# Side-chain swaps in a nanobody against an Xre/MbcA/ParS-like antitoxin

The target was a bacterial antitoxin Xre/MbcA/ParS-like toxin-binding domain-containing protein.

Target sequence: MSALLTEAQRVHDARHLSDRLIAEATGAAPSTARDWLAGRSVPTGSRADRLIELVEITDRLARVMDPEYIPIWLSRPLEVLDDDKPIERLAQGDYRSVAQLIGEIEYGVT

Starting nanobody, numbered sequentially along the chain: QVQLVESGGGLVQAGGSLRLSCAASGSISSIDYMGWYRQAPGKQRELVAAIADGGSIYYADSVKGRFTLSRDNAKNTVYLQMNSLKPEDTAVYYCNVGDSNDYWGQGTQVTVSS

Co-folded model of the target and the binder:
Amino acid sequence: MSALLTEAQRVHDARHLSDRLIAEATGAAPSTARDWLAGRSVPTGSRADRLIELVEITDRLARVMDPEYIPIWLSRPLEVLDDDKPIERLAQGDYRSVAQLIGEIEYGVT
Amino acid sequence: QVQLVESGGGLVQAGGSLRLSCAASGSISSIDYMGWYRQAPGKQRELVAAIADGGSIYYADSVKGRFTLSRDNAKNTVYLQMNSLKPEDTAVYYCNVGDSNDYWGQGTQVTVSS
């Protein structure tokens, strides 16, 4: 199994992201994300890039919040993101703004 | 647009129980999350419990083991069973539902007397 497919399954199973959220973050249809999770296809191009970014973001979130909250946090419009949802920023390729916000959470936890 | 109807608040003695409900109606596309926040006088609003579209449930540490969130998808309704209530649970409880937008209920008062 591709290492990237293994990471997609971990995001789904351990970080509680639905196939719909994975699809949204990567710009894919929900059926395509289900194919990845079943091992029927492998993401390529920008979809692979977005999945790698999603893996990294969810790994960082798991260090600062309960994993069960991760899909909720990603789906909430946040004032600091001009009322965009973090998942929408990831879909646009704006990994940096989401990573910066996570950094603020990491320091604020102390 | 989405409309939220909250019910179940009130006055209860410490150690007692209450059950809150929140029904979402209207132009609902795809619900991202449903849950409850609370705000006590002079405090910031805090998340109490929420359920994500995939079924994962989050609880604040202060309520774990005492509160149980459940969802009836057929009715687009979320319930908060609050057991072993403490005076510090006294707050206005707000239903919160997200789809493409973020919706808030009007709030229901929960008062726990000692």
């Amino acid at each position: 199994m591709s290492a990237l497919l293994t990471e997609a399954q971990r995001v789904h199973d351990a970080r509680h992201l639905s196939d719909r959220l994975i699809a949204e973050a990567t710009g894919a249809a929900p059926s395509t994300a289900r194919d990845w999770l079943a091992g029927r296809s492998v993401p390529t191009g920008s979809r692979a890039d977005r999945l790698i970014e999603l893996v990294e973001i969810t790994d960082r979130l798991a260090r600062v919040m309960d994993p069960e909250y991760i899909p909720i946090w990603l789906s909430r419009p946040l004032e600091v993101l001009d009322d965009d949802k973090p998942i929408e920023r990831l879909a646009q390729g704006d990994y940096r703004s989401v990573a910066q916000l996570i950094g603020e959470i990491e320091y604020g936890v102390t | 647009q989405v409309q939220l109807v909250e019910s179940g608040g009130g006055l209860v003695q410490a150690g007692g129980s209450l059950r809150l409900s929140c029904a979402a109606s209207g132009s609902i596309s795809s619900i991202d999350y449903m849950g409850w926040y609370r705000q006590a006088p002079g405090k910031q609003r805090e998340l109490v419990a929420a359920i994500a579209d995939g079924g994962s449930i989050y609880y604040a540490d202060s309520v774990k083991g005492r509160f149980t969130l459940s969802r009836d998808n057929a009715k687009n309704t979320v319930y908060l069973q609050m057991n072993s209530l403490k005076p510090e649970d006294t707050a206005v409880y707000y239903c919160n539902v997200g789809d493409s937008n973020d919706y808030w209920g009007q709030g229901t008062q929960v008062t726990v007397s000692s």

However plausible they seem, all structures and binding effects described here were computed, and none was measured.

## The CDR1 and CDR3 loops

The first variant, Tyr33Met in the binder's CDR1, came out far behind the starting design in the prediction. Tyr33 had rested against target Ile72, Ser75 and Arg76, whereas the methionine variant could not be placed reliably on the target. A flexible chain was probably a poor substitute for a broad, rigid ring spanning both nonpolar and polar neighbors.

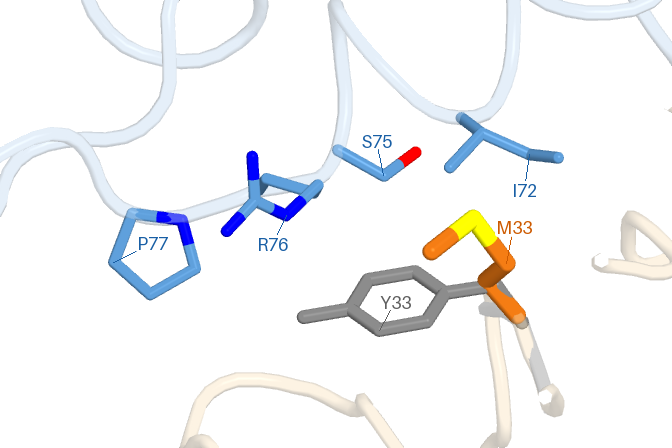
Tyr33Met laid onto the earlier pose by target Ile72, Ser75, Arg76 and Pro77, with the old side chain gray, the new one orange and target residues blue. Throughout, dashed lines are the polar contacts of just the one model drawn; the text goes by what most predictions agree on, which may be fewer bonds.

With Asn101Lys in CDR3, the binder came out ahead of the starting design in the prediction. Neither asparagine nor lysine made a lasting contact with the target, so the contacts did not explain the gain. This variant became the best design so far, and Lys101 was carried forward.

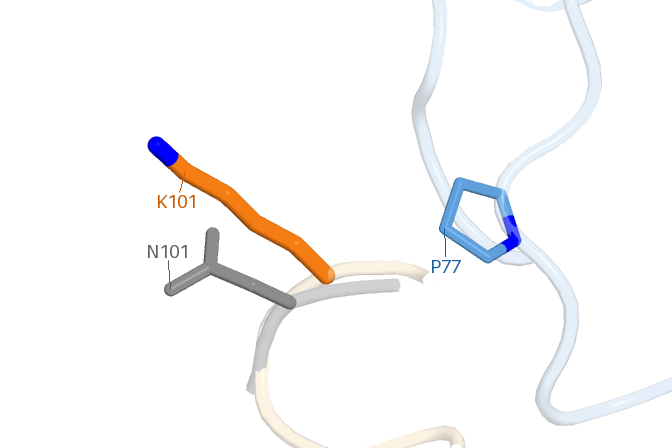
Asn101Lys shown with target Pro77.

## The CDR2 loop

Asp53Gly left the binder far behind the best design so far in the prediction. Binder Asp53 had formed a hydrogen bond with target Ser18 and a salt bridge with Arg20, and without it no dependable binding arrangement emerged. Glycine has no side chain to make either interaction, and it may also have loosened the loop.

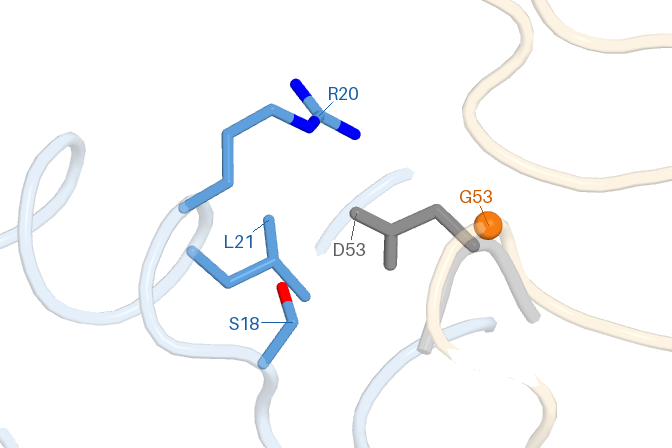
Asp53Gly laid onto the earlier pose beside target Ser18, Arg20 and Leu21.

The next variant combined Ala52Leu in CDR2 with Gly98Ile in CDR3 and came out far behind in the prediction. Binder Ala52 had sat against target Pro71, while Gly98 had no consistent partner. The variant's position on the target was uncertain. Both swaps added bulk, and crowding near the proline was plausible, but neither swap could be blamed individually.

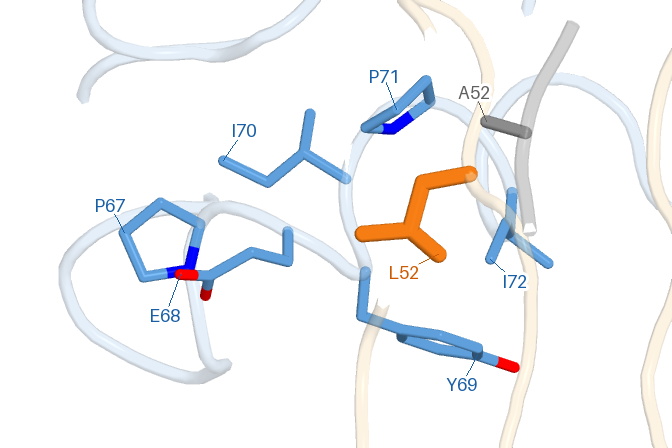
Ala52Leu laid onto the earlier pose beside target residues Pro67 to Ile72.

For Ile57Thr, the prediction was also far behind the best design so far. Binder Ile57 had only grazed target Glu68, yet the threonine variant had no convincing fit. So light a contact did not account for the loss, although the hydrophobic isoleucine may have helped to shape CDR2.

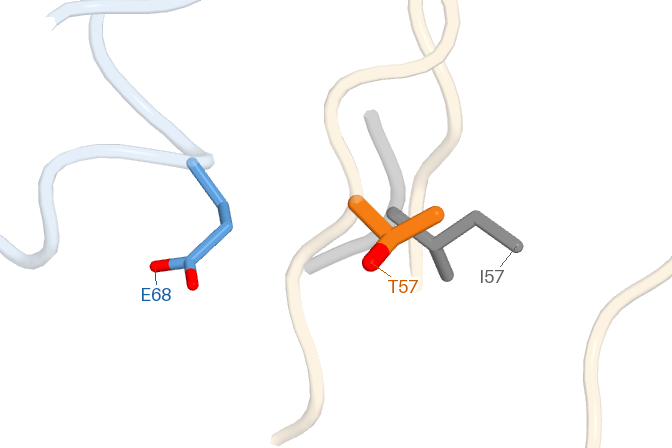
Ile57Thr laid onto the earlier pose near target Glu68.

Ala52Thr, made on its own, came out far behind in the prediction. Alanine's methyl group had lain against target Pro71, and with threonine the complex could not be modelled with confidence. Taken with the leucine variant, this suggested a snug site with little room for a larger, branched side chain.

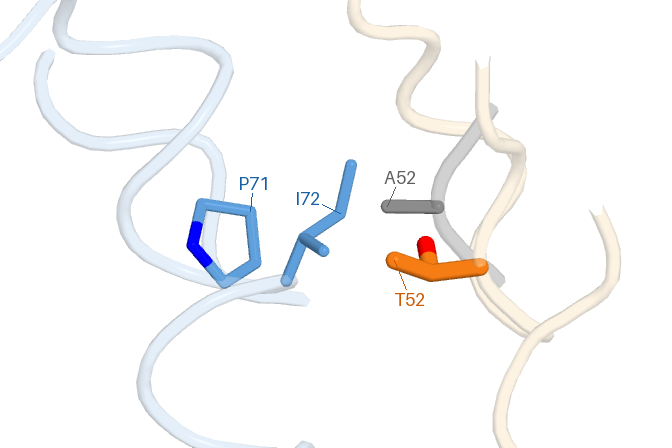
Ala52Thr shown with target Pro71 and Ile72.

The prediction put Ser56Ala ahead of the best design so far. Binder Ser56 had leaned on target His16 and formed a hydrogen bond to the backbone of Glu68. Alanine gave up that bond but packed against both residues. A buried hydroxyl must compensate for the water it sheds, so a simple methyl group may have suited this spot better. Ala56 was kept alongside Lys101.

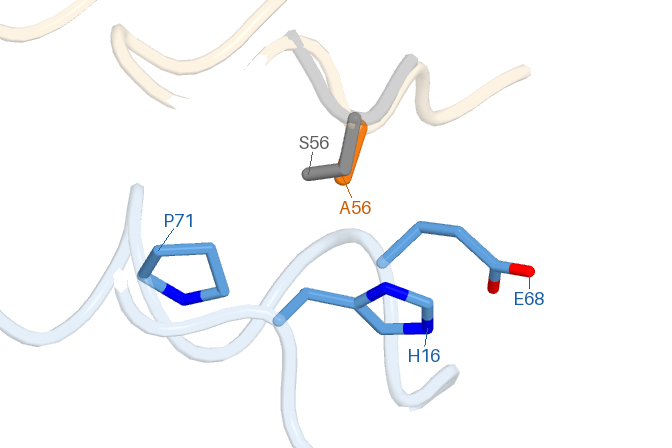
Ser56Ala shown with target His16, Glu68 and Pro71.

Gly54Arg came out far behind the new best design in the prediction. Binder Gly54 had just brushed target Ser18, and the arginine variant lacked a reliable placement. The long, charged side chain may have been hard to accommodate, or the loop may have needed a backbone turn that glycine adopts most easily.

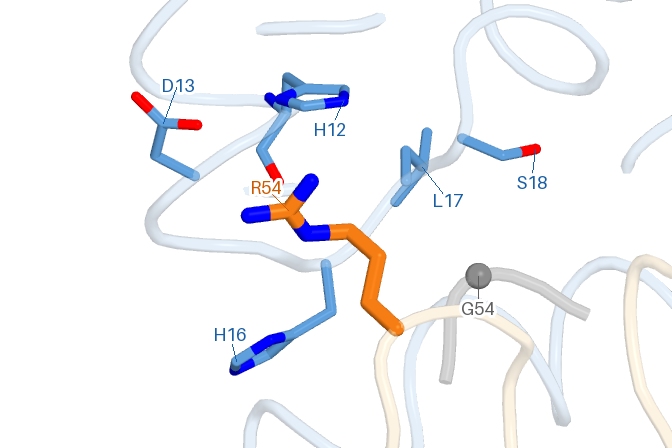
Gly54Arg shown with target His12, Asp13, His16, Leu17 and Ser18.

## Around target Arg20, Ser75 and Lys85

Asp32Glu in CDR1 finished far behind the best design so far in the prediction. Like aspartate, the binder's glutamate formed salt bridges with target Arg20 and Lys85 and lay against Ser75. It also brought its negative charge close to target Glu24. Repulsion from the longer side chain may have contributed, though the contacts alone left the size of the loss unclear.

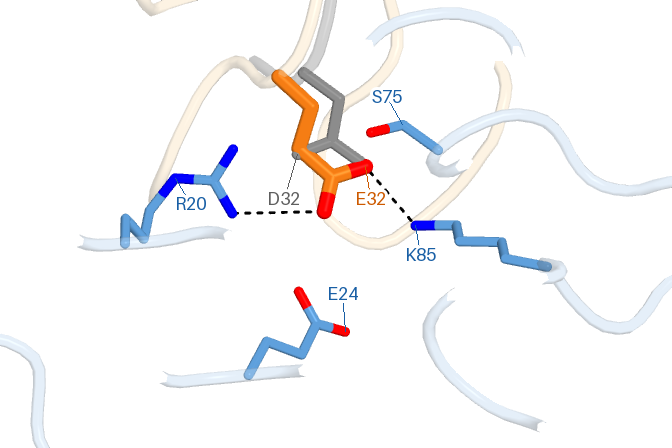
Asp32Glu shown with target Arg20, Glu24, Ser75 and Lys85.

Gly98Val and Asp102Gln, made together in CDR3, came out ahead in the prediction. Binder Val98 lightly touched target Ser75, Pro77 and Lys85, where glycine had made no stable contact. Gln102 still rested on Pro77 but lost the salt bridge that aspartate had made with target Arg76.

Elsewhere, binder Ser30 gained packing against target Arg20, and the backbone of Ile31 gained a hydrogen bond to it. Binder Asp32 now sat near the like charge of target Glu24, evidently a tolerable proximity, and Tyr58 lost its contact with Glu68. Valine may have filled a small gap and shifted the fit, but the gain could not be assigned to either swap. Both were carried forward.

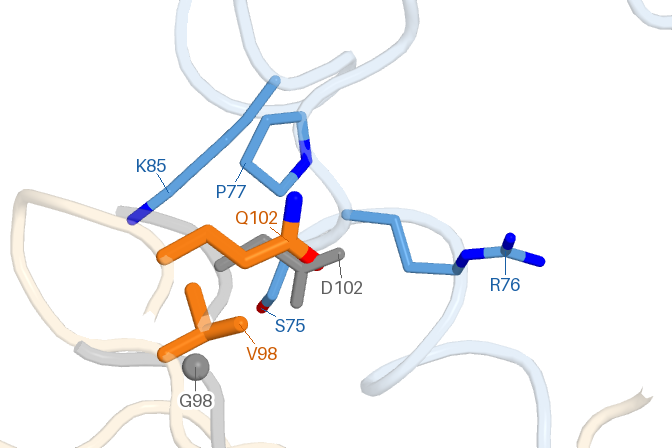
Gly98Val and Asp102Gln shown with target Ser75, Arg76, Pro77 and Lys85.

Asp53Glu came out about level with this design in the prediction. The binder's glutamate kept the hydrogen bond to target Ser18 and packed against Arg20 without the salt bridge, while binder Ser30 lost its contact with Arg20. Set against the glycine result, this suggested that reaching these target residues mattered more than that particular salt bridge. Asp53 was retained.

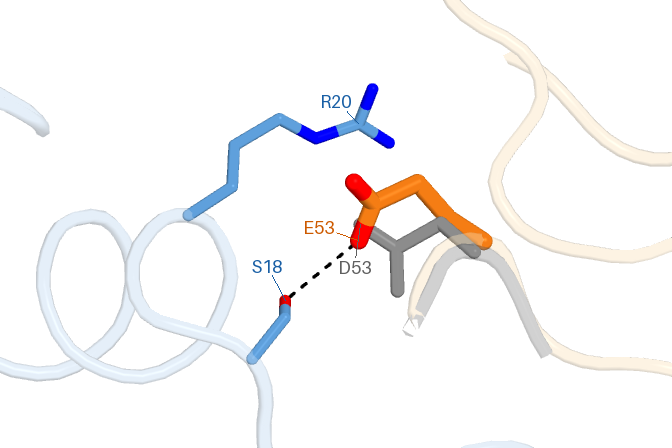
Asp53Glu shown with target Ser18 and Arg20.

With Tyr33Glu, the binder fell far behind the best design so far in the prediction. The tyrosine's packing on target Ile72, Ser75 and Arg76 gave way to an uncertain complex. Glutamate could in principle pair with the arginine, but it is a poor cover for nonpolar Ile72. As with methionine, loss of the ring was the likely cause.

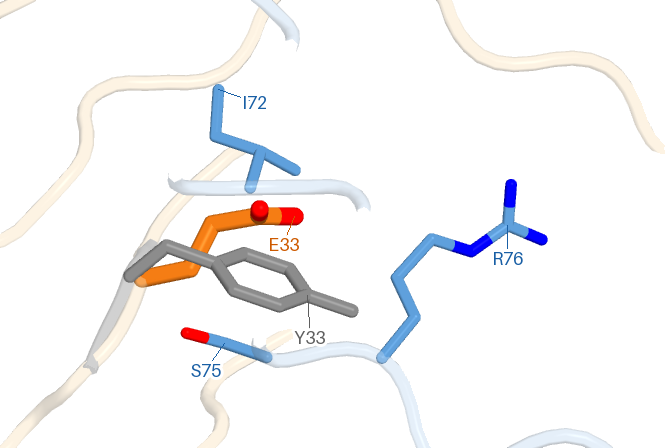
Tyr33Glu laid onto the earlier pose by target Ile72, Ser75 and Arg76.

A variant carrying Asp53Asn and Val98Met came out far behind in the prediction. Binder Asp53 had engaged target Ser18 and Arg20, and Val98 had skimmed Ser75, Pro77 and Lys85. No trustworthy arrangement was found after the swaps. Asparagine removed the negative charge beside Arg20, and methionine needed more room than valine, so either or both could have been responsible.

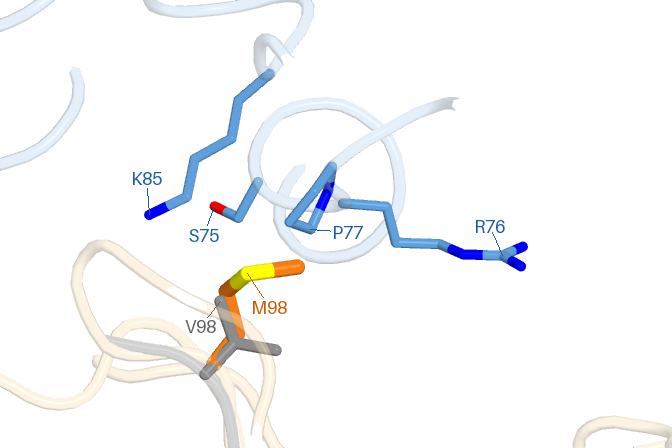
Val98Met laid onto the earlier pose by target Ser75, Arg76, Pro77 and Lys85.

## Facing the target's helices and adjoining loops

The prediction placed Ala50Asn, in CDR2, far behind the best design so far. Binder Ala50 had packed against Ile72 on a target helix, and the asparagine variant found no well-defined position. A larger, polar amide probably fitted poorly against a hydrocarbon side chain that offered it no hydrogen bonds.

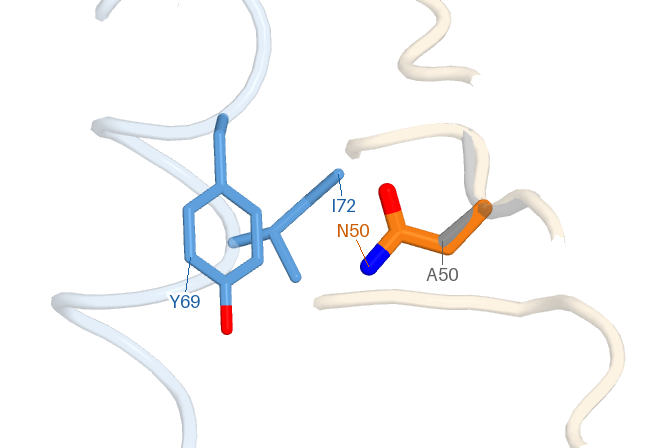
Ala50Asn laid onto the earlier pose by target Tyr69 and Ile72.

Asp32Tyr came out behind in the prediction, though not by a large margin. The binder's tyrosine spread across target Arg20, Leu21, Glu24, Ser75 and Lys85 and formed a hydrogen bond with Glu24, but the salt bridges to Arg20 and Lys85 were gone. Binder Ser100 gained a backbone hydrogen bond to Lys85, while Ala56 lost contact with Glu68. Broader packing apparently did not repay the lost charge pairing. Since glutamate had also trailed, the site seemed to favor a side chain both short and acidic.

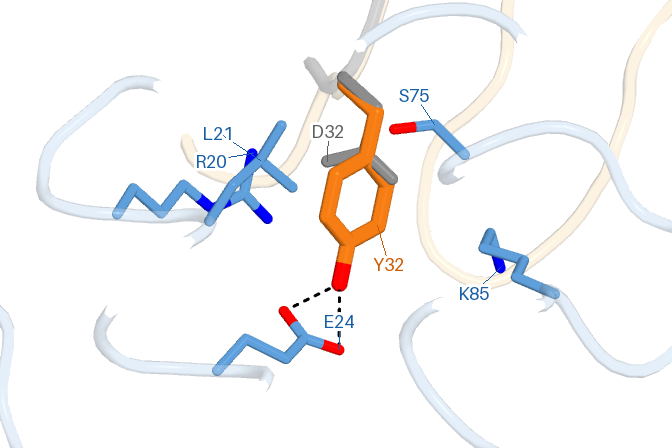
Asp32Tyr shown with target Arg20, Leu21, Glu24, Ser75 and Lys85.

Ile51Phe in CDR2, paired with Ser100Tyr in CDR3, came out far behind in the prediction. Binder Ile51 had been in only marginal contact with target Ile72, as had Ser100 with Lys85, and the variant could not be positioned with any certainty. Either new aromatic ring might have crowded the interface or distorted its loop, and their effects could not be separated.

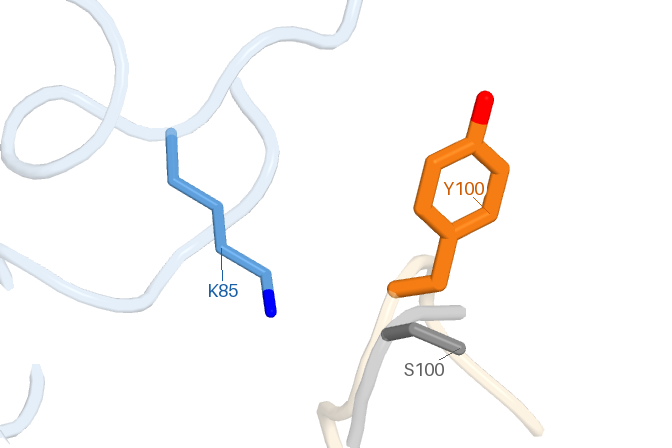
Ser100Tyr laid onto the earlier pose near target Lys85.

Ser30Asp in CDR1 and Tyr58Phe in CDR2 together came out roughly even with the best design so far in the prediction. Binder Asp30 lay against target Arg20 as serine had, without forming a salt bridge. Phe58 preserved the packing on target Asp66 and Tyr69, suggesting that the ring mattered more than its hydroxyl, although offsetting effects remained possible. Neither swap was kept.

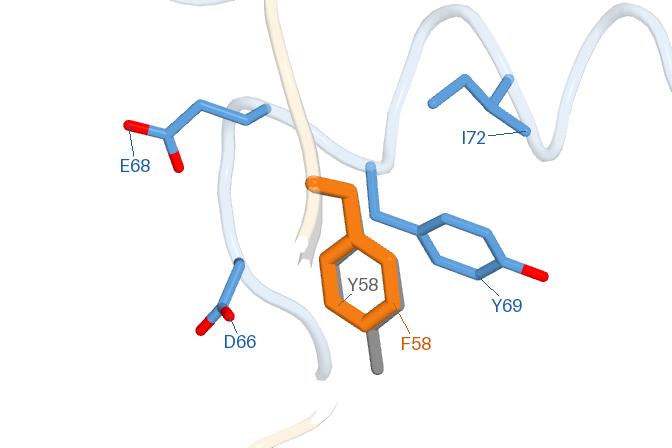
Tyr58Phe shown with target Asp66, Glu68, Tyr69 and Ile72.

## The interface as a whole

The best design overall carried Ser56Ala, Gly98Val, Asn101Lys and Asp102Gln. It came out far ahead of the starting nanobody in the prediction, and its interface was modelled with confidence.

Final sequence: QVQLVESGGGLVQAGGSLRLSCAASGSISSIDYMGWYRQAPGKQRELVAAIADGGAIYYADSVKGRFTLSRDNAKNTVYLQMNSLKPEDTAVYYCNVVDSKQYWGQGTQVTVSS

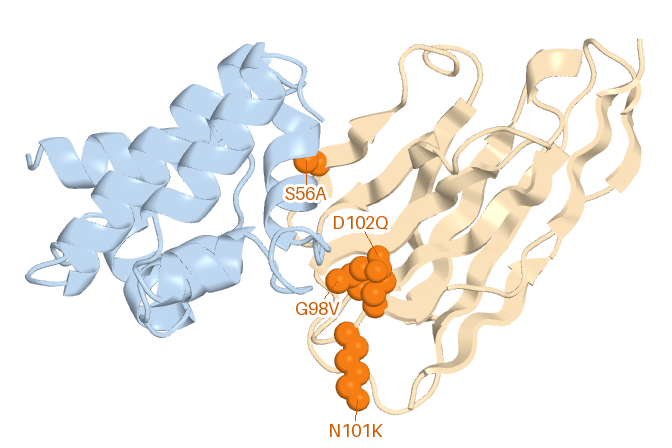
The final complex, with the target pale blue, the binder pale orange and side chains that differ from the start shown as orange spheres.

Against the target's helical Pro71, Ile72 and Ser75 and the adjoining Arg76, the predictions favored an aromatic ring at binder position 33 and small alanines at 50 and 52. Around target Ser18, Arg20 and Lys85, they favored acidic side chains: aspartate at binder position 32, and either aspartate or glutamate at 53. Alanine was preferred to serine at 56, against target His16 and Glu68, and either tyrosine or phenylalanine appeared acceptable at 58, over target Asp66 and Tyr69.

In CDR3, the predictions favored Val98 with Gln102 near target Pro77, and Lys101 for reasons the contacts did not reveal. Binder Tyr37, Leu47, Lys64 and the backbone of Asp99 met target Arg76, Tyr69, Asp66 and Lys85, respectively, but were never varied.

The predictions argued against removing the ring at binder position 33, lengthening Asp32, stripping the side chain from 53, or placing larger polar residues at 50 and 52. They also favored leaving Gly54 and Ile57 in place, even though both made little contact with the target.